The target is a sigma-70 family RNA polymerase sigma factor from Paenibacillus.

Target sequence: MNLEQLWDEYHEHVRYFVLHKTNHHTDTEDIVQMTFMKAYEGMARLQDEEKRRAWIFQIARNSIIDHFRKEKKTEILPDNVNIAREEPVADCN

Starting nanobody, numbered sequentially along the chain: QVQLVESGGGLVQPGRSLRLSCAASGYPLRHYDTAWYRQAPGKQRELVASISSKGRTEYADSVKGRFTISRDNGKNTVYLQMNSLKPEDTAVYYCNVGHGYYWGQGTQVTVSS

Structure prediction before any mutation:
Amino acid sequence: MNLEQLWDEYHEHVRYFVLHKTNHHTDTEDIVQMTFMKAYEGMARLQDEEKRRAWIFQIARNSIIDHFRKEKKTEILPDNVNIAREEPVADCN
Amino acid sequence: QVQLVESGGGLVQPGRSLRLSCAASGYPLRHYDTAWYRQAPGKQRELVASISSKGRTEYADSVKGRFTISRDNGKNTVYLQMNSLKPEDTAVYYCNVGHGYYWGQGTQVTVSS
Repeated sequence: MNLEQLWDEYHEHVRYFVLHKTNHHTDTEDIVQMTFMKAYEGMARLQDEEKRRAWIFQIARNSIIDHFRKEKKTEILPDNVNIAREEPVADCN
Repeated sequence: QVQLVESGGGLVQPGRSLRLSCAASGYPLRHYDTAWYRQAPGKQRELVASISSKGRTEYADSVKGRFTISRDNGKNTVYLQMNSLKPEDTAVYYCNVGHGYYWGQGTQVTVSS
């Protein structure tokens, strides 16, 4: 799978997921861009297609958390962002 | 790995022009916001120009009318055309993608008589 195929397959689904979690269009756009940049960085090591969806959505969840922490170093996450940060598992072979 | 390769810097006289290029490999730039930053010795890094994924541009007041940011999605490259260069434009110029996520190595621009 190349980078454009990853975008074409998951972009809409990730965008809807992030928008639902954040309820802010501007934040959603930034978080989706960060999600796919992180996914592209790790995609060369991802070989198990069955885990690809879970993997990219874990990156999306982490990117939501990172986005709000980066904007507000001392601020608590917004209440409607109720997720825990977890490291995504990528198949590296 | 994603890489940003900057080029086009150098030593030029005031009033001259330079064109900086930032070529990306490993991902398509068309999906991302990109920007040029610069840092002079003893100063903080400052935004010079940005171009959004949808093509909207912004410029620092100090460069408006002289600098133009553009993107060529076919070449996966972002450009900074710098006209009417002044000594105060002397800095290391950095290409940035994703609001600080990826940075190039920087290219030196020196404007001096």

All structures and binding effects described here are predicted by computation, and none has been measured.

## Variant 1: Y32D

The starting design is the reference. Its Tyr32, in CDR1, rests against the target's Gln33 and Met37. Introducing Y32D decreases the predicted affinity. The variant has no reliable binding pose, so its contacts are unknown, but a short, charged side chain is probably a poor partner for methionine. Tyr32 stays.

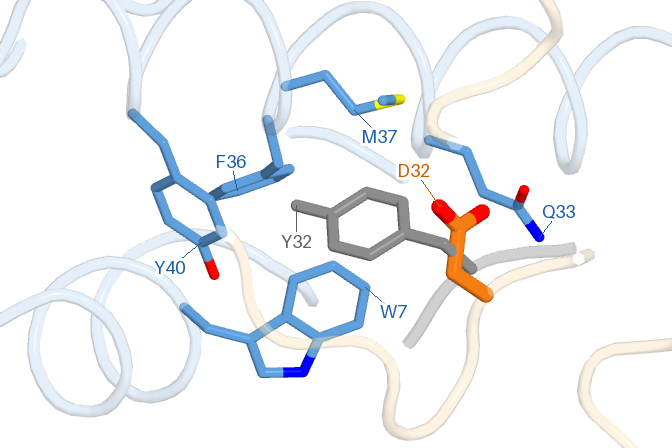
Y32D laid onto the reference pose near target Gln33 and Met37, with the old side chain gray, the new one orange and target residues blue. In every panel, a dashed line is a polar contact in that particular model; a bond that most other predictions lack is treated as absent in the text.

## Variant 2: S53A

Ser53, in the binder's CDR2, only grazes target Gln33. The S53A variant shows essentially unchanged predicted binding. Alanine makes the same marginal contact, which suggests that the serine hydroxyl contributes little. The swap is not kept.

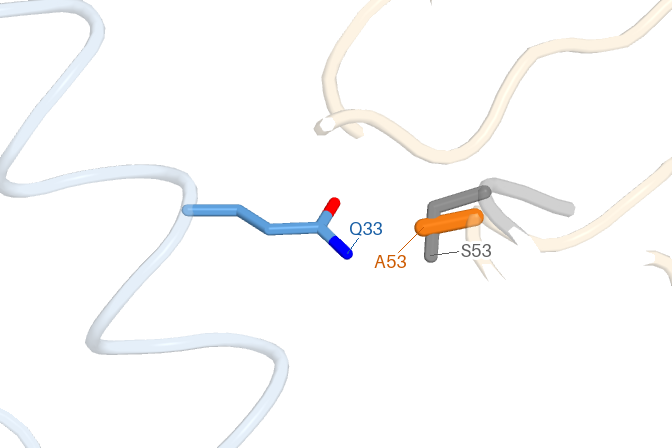
S53A beside target Gln33.

## Variant 3: G26D

The binder's Gly26, in CDR1, brushes target Leu3 and Tyr40. With G26D in place, the binder is predicted to bind about as before. Asp26 makes a backbone hydrogen bond to Tyr40, but a new bond need not be a net gain, perhaps because it displaces one to water. Gly26 stays.

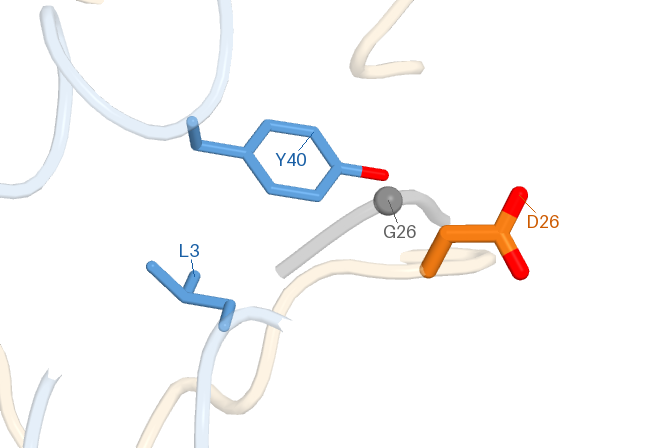
G26D near target Leu3 and Tyr40.

## Variant 4: Y32F

This swap removes the hydroxyl from the binder's Tyr32, whose ring lies against target Gln33 and Met37. Introducing Y32F increases the predicted affinity. Phe32 keeps those contacts and also reaches target Leu3. A wholly nonpolar ring probably suits these largely hydrophobic surroundings, where a hydroxyl may be costly to bury. This variant becomes the reference.

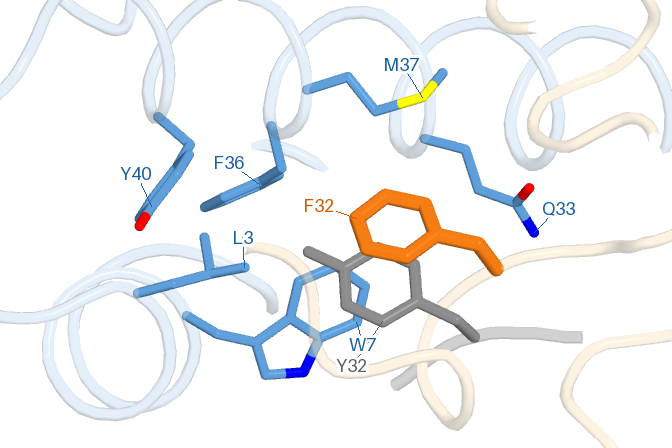
Y32F among target Leu3, Trp7, Gln33, Phe36, Met37 and Tyr40.

## Variant 5: F32L, H99K and Y102L

The binder's Phe32 touches target Leu3, Gln33 and Met37. In CDR3, His99 lies against target Asp30 and hydrogen-bonds to it, while Tyr102 contacts target Met37 and hydrogen-bonds to Glu41. The variant combining F32L, H99K and Y102L shows better predicted binding.

Leu32 retains Gln33 and Met37, Lys99 forms a salt bridge with Asp30, and Leu102 has no lasting contact. Glu41 gains contacts with the binder's Tyr27 and Tyr101. The new charge pair may help, but no swap can be credited alone. All three enter the reference.

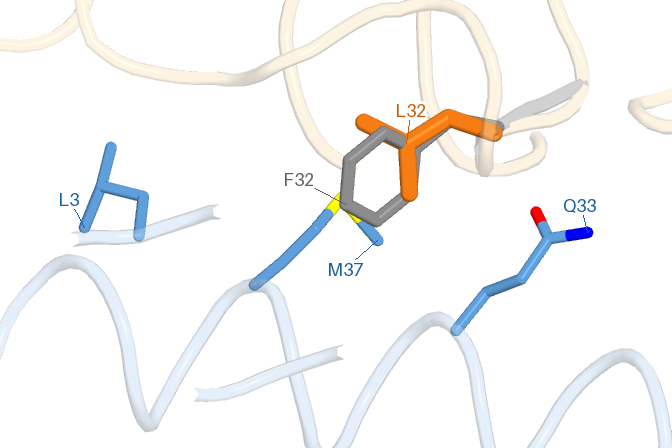
F32L near target Leu3, Gln33 and Met37.

## Variant 6: R30H

The binder's Arg30, in CDR1, forms a salt bridge with target Glu4. Carrying R30H, the binder is expected to bind less readily. His30 hydrogen-bonds to Glu4 instead. Elsewhere, the binder's Tyr27 gains target Phe36 and His31 settles against Glu4, but Tyr27 and Tyr101 lose their hydrogen bonds to target Glu41. This wider rearrangement may matter more than the lost charge. Arg30 stays.

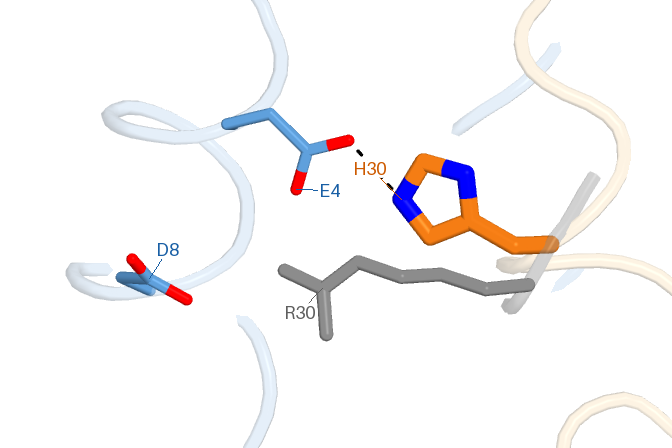
R30H near target Glu4 and Asp8.

## Variant 7: R30W, L32N and D33S

In the reference, Arg30 pairs with target Glu4, and Leu32 touches target Gln33 and Met37. The binder's Asp33 lies against Gln33 and hydrogen-bonds to it through backbone and side chain, close to the like charge of target Asp30. Introducing R30W, L32N and D33S sharply decreases the predicted affinity.

No dependable pose emerges. A polar asparagine beside Met37 is one plausible cause, but the effects cannot be separated. None of these swaps is kept.

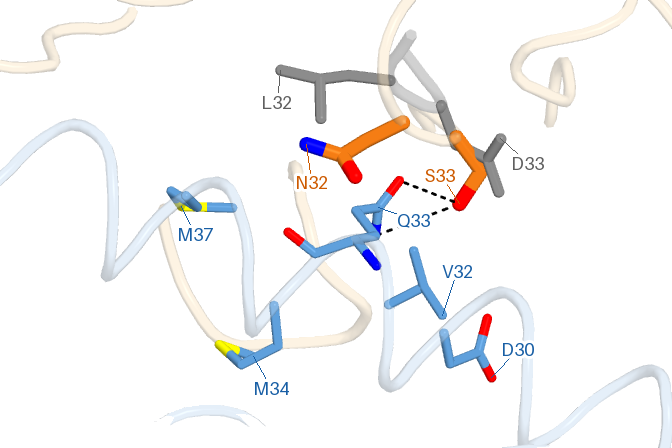
L32N and D33S near target Asp30, Gln33, Met34 and Met37.

## Variant 8: H31I

The binder's His31, in CDR1, sits against target Trp7 and hydrogen-bonds to both Trp7 and Glu4. The H31I variant shows much poorer predicted binding. Its placement on the target is uncertain. Isoleucine has neither a flat ring nor side-chain hydrogen-bonding groups, and this site probably benefits from both. His31 stays.

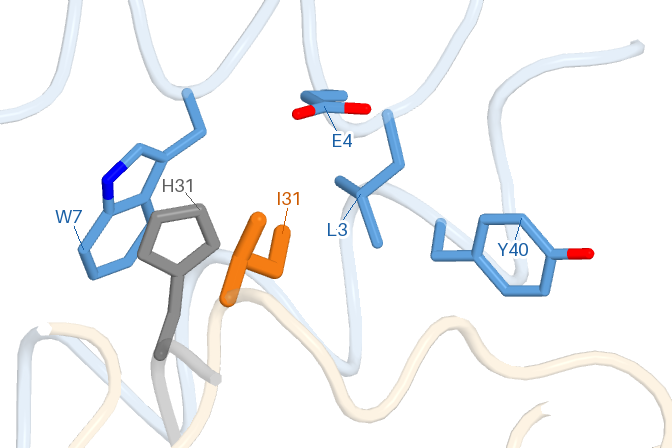
H31I near target Leu3, Glu4, Trp7 and Tyr40.

## Variant 9: Y27F

Tyr27, in the binder's CDR1, contacts target Met37, Tyr40 and Glu41, with a hydrogen bond to Glu41. With Y27F, the binder is predicted to bind more readily. Phe27 gives up Glu41 but keeps Met37 and Tyr40, and the binder's Leu102 now reaches Met37. Nonpolar packing appears to be worth more here than the hydroxyl's bond. This variant becomes the reference.

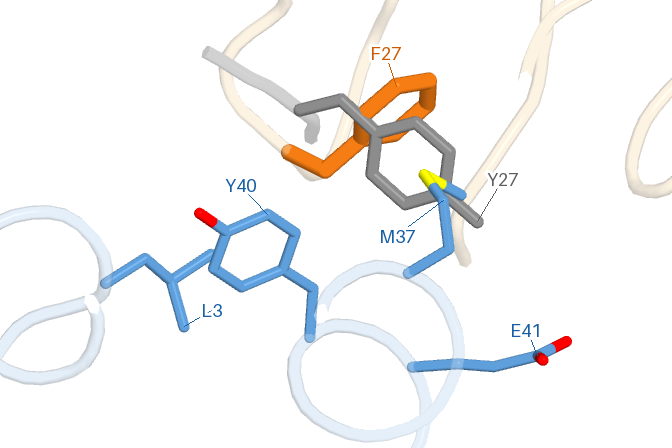
Y27F among target Leu3, Met37, Tyr40 and Glu41.

## Variant 10: H31L

Leucine replaces the binder's His31, the ring that hydrogen-bonds to target Glu4 and Trp7. Introducing H31L greatly decreases the predicted affinity. As with isoleucine, no trustworthy pose is found. Two differently branched aliphatic residues faring alike suggests that hydrophobic bulk cannot stand in for this polar ring. His31 stays.

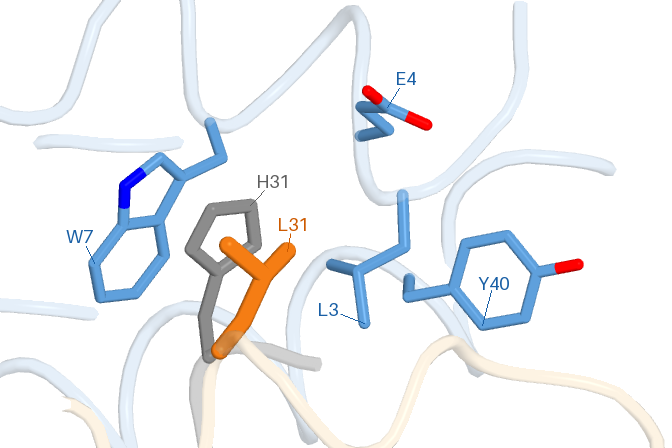
H31L near target Leu3, Glu4, Trp7 and Tyr40.

## Variant 11: R30N

This swap exchanges the binder's Arg30, the salt-bridge partner of target Glu4, for a shorter, neutral residue. The R30N variant shows about the same predicted binding. Asn30 scarcely reaches Glu4, so the salt bridge seems dispensable, and its loss alone is unlikely to explain the result with histidine. The reference keeps Arg30.

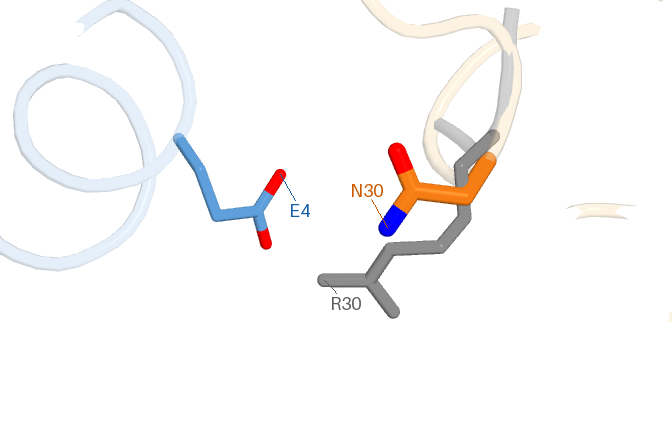
R30N beside target Glu4.

## Variant 12: L32W

The binder's Leu32 rests on target Gln33 and Met37. With L32W, the binder is expected to bind far less readily. Trp32 keeps those contacts and adds target Trp7 and Phe36, but the binder's His31 loses its hydrogen bond to Glu4, and its Val97 leaves Met37. The large indole probably pushes neighbors out of position, so touching more of the target does not pay. Leu32 stays.

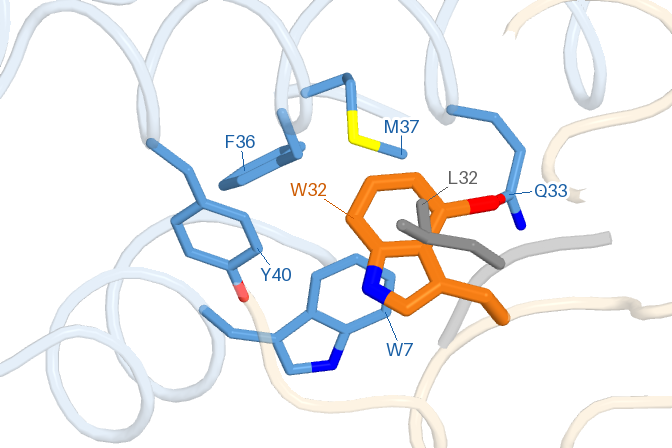
L32W among target Trp7, Gln33, Phe36, Met37 and Tyr40.

## Variant 13: D33S

The binder's Asp33 contacts target Gln33 through side chain and backbone, while sitting near the negatively charged target Asp30. Introducing D33S on its own decreases the predicted affinity. Ser33 retains only the backbone hydrogen bond. Relieving the charge repulsion apparently does not make up for the lost side-chain contact with Gln33. Asp33 stays.

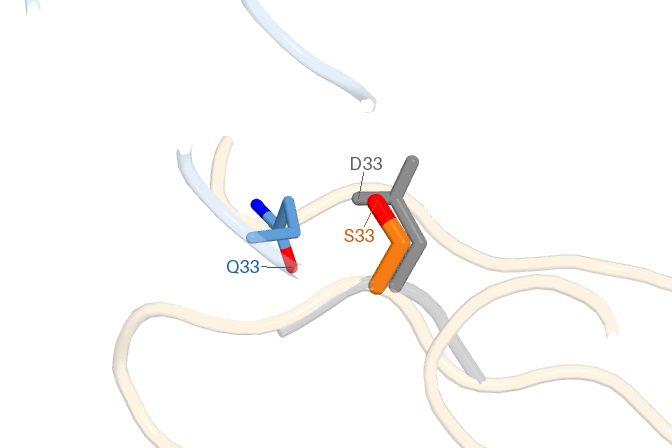
D33S beside target Gln33.

## Variant 14: F27K

The binder's Phe27 lies against target Met37 and Tyr40. The F27K variant shows far poorer predicted binding. It cannot be placed on the target with confidence. Although target Glu41 is nearby, a flexible, charged lysine probably cannot replace a ring on this nonpolar patch. Phe27 stays.

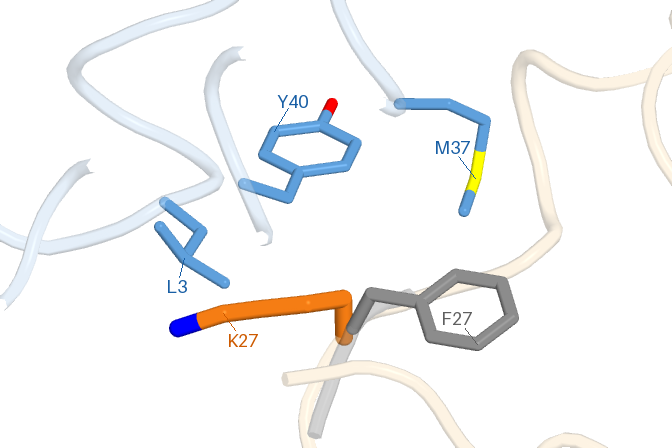
F27K laid onto the reference pose near target Leu3, Met37 and Tyr40.

## Variant 15: T34V

Thr34, in the binder's CDR1, makes no persistent contact with the target. Carrying T34V, the binder is predicted to bind more readily. Val34 makes none either, but other contacts shift. Target Gln33 gains a backbone hydrogen bond with the binder's His31 and contact with Lys99, while losing Leu32 and the side-chain bond from Asp33. Asp33 also moves away from target Asp30.

The effect seems indirect, perhaps through the seating of the loop, and the contacts do not settle its cause. This variant becomes the reference.

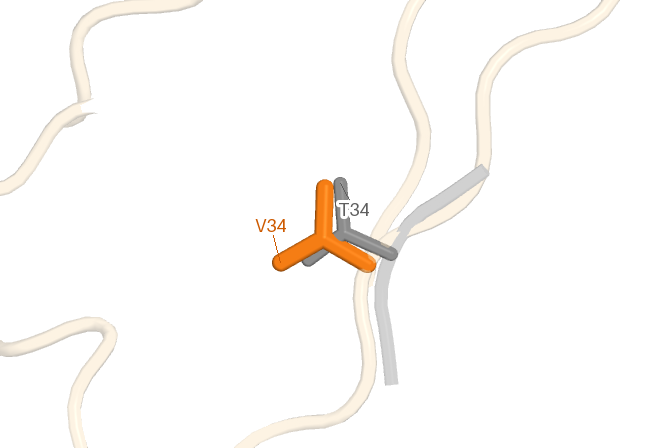
T34V, with no target residue close enough to be drawn.

## Variant 16: H31Y

The binder's His31 now hydrogen-bonds to target Glu4 and Trp7, leans on Trp7 and has a backbone bond to Gln33. Introducing H31Y strongly decreases the predicted affinity. Tyr31 still touches Trp7 and bonds to Glu4, but the hydrogen bonds to Trp7 and Gln33 disappear. Even another polar ring seems unable to reproduce histidine's compact geometry. His31 stays.

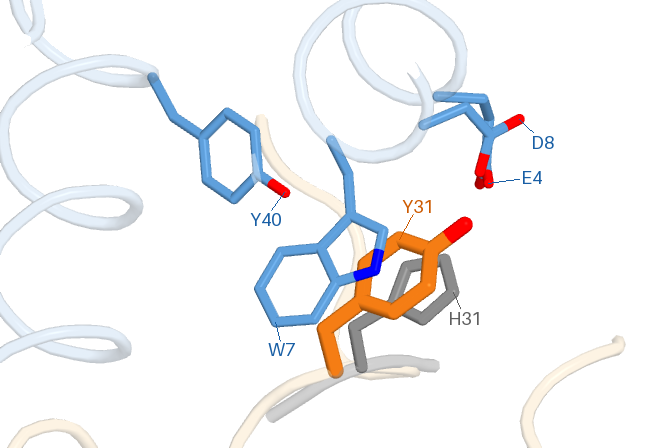
H31Y near target Glu4, Trp7, Asp8 and Tyr40.

## Variant 17: D33Y

In the current reference, the binder's Asp33 rests against target Gln33 and makes a backbone hydrogen bond to it. The D33Y variant shows much poorer predicted binding. Tyr33 keeps only the backbone bond, and the binder's Lys99 also loses touch with Gln33. Aspartate's size and shape seem to fit this spot better than either serine or a bulky ring. Asp33 stays.

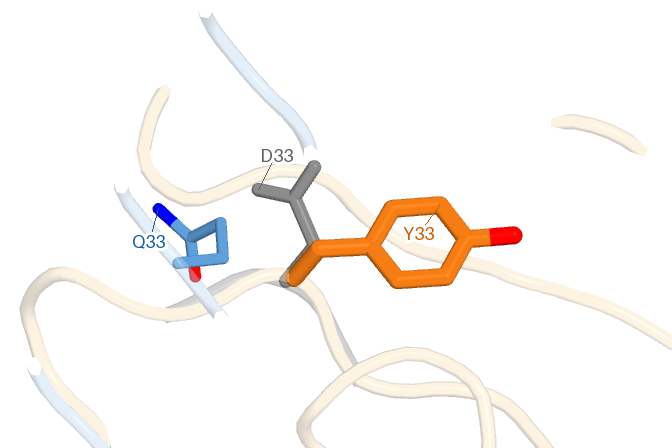
D33Y beside target Gln33.

## Variant 18: L32F

The binder's Leu32 now touches only target Met37. With L32F restoring the earlier ring, the binder is expected to bind more readily. Phe32 spans target Gln33, Phe36, Met37 and Tyr40. The binder's Asp33 regains its side-chain bond to Gln33 and again approaches target Asp30, while Lys99 leaves Gln33.

Phenylalanine probably fills the site without tryptophan's crowding. F32L may therefore have been a passenger in variant 5, although the surrounding residues have since changed. This variant becomes the reference.

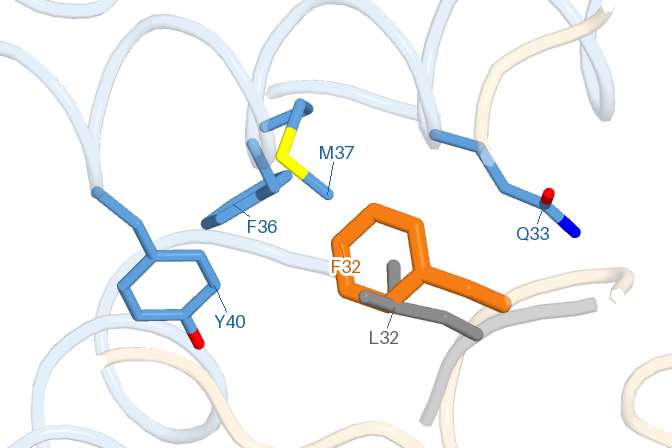
L32F among target Gln33, Phe36, Met37 and Tyr40.

## Variant 19: K99W

The binder's Lys99 lies against target Asp30, forms a salt bridge with it and makes a backbone hydrogen bond to target Lys70. Introducing K99W decreases the predicted affinity. Trp99 keeps the backbone bond and still touches Asp30, but an ordinary hydrogen bond replaces the salt bridge. The binder's Val2 gains contact with target Met37. Asp30 seems to prefer a positively charged partner, and Lys99 stays.

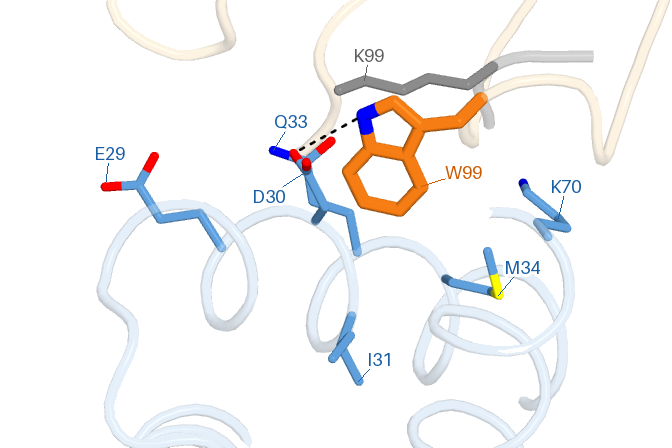
K99W near target Glu29, Asp30, Gln33 and Lys70.

## What this target wants

The best design is variant 18, which differs from the start by Y27F, Y32F, T34V, H99K and Y102L. It has a confidently modelled interface and is predicted to bind far better than the starting nanobody.

Final sequence: QVQLVESGGGLVQPGRSLRLSCAASGFPLRHFDVAWYRQAPGKQRELVASISSKGRTEYADSVKGRFTISRDNGKNTVYLQMNSLKPEDTAVYYCNVGKGYLWGQGTQVTVSS

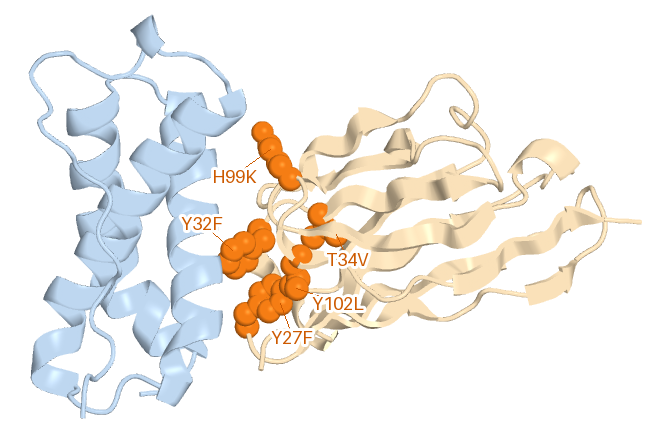
The final complex, with the target pale blue, the binder pale orange and the side chains that differ from the start shown as orange spheres.

The predictions favor nonpolar coverage of the target's helical surface around Met37 and Tyr40. Phenylalanine suits binder positions 27 and 32, supported by Val97, Tyr101 and Leu102 against Met37. Valine is favored at position 34, apparently for indirect reasons.

Around that core, the predictions favor specific polar partners on the binder: His31 for target Glu4 and Trp7, Asp33 for target Gln33, and Lys99 for target Asp30. Tyr101 also hydrogen-bonds to target Glu41, though it was never swapped. Binder positions 26, 30 and 53 look less demanding, tolerating aspartate, asparagine and alanine respectively.

The predictions argue against charge at binder positions 27 and 32, tryptophan at 32 or 99, histidine at 30, and serine or tyrosine at 33. Above all, they favor leaving His31 in place, since every replacement tried brings a large predicted loss of binding.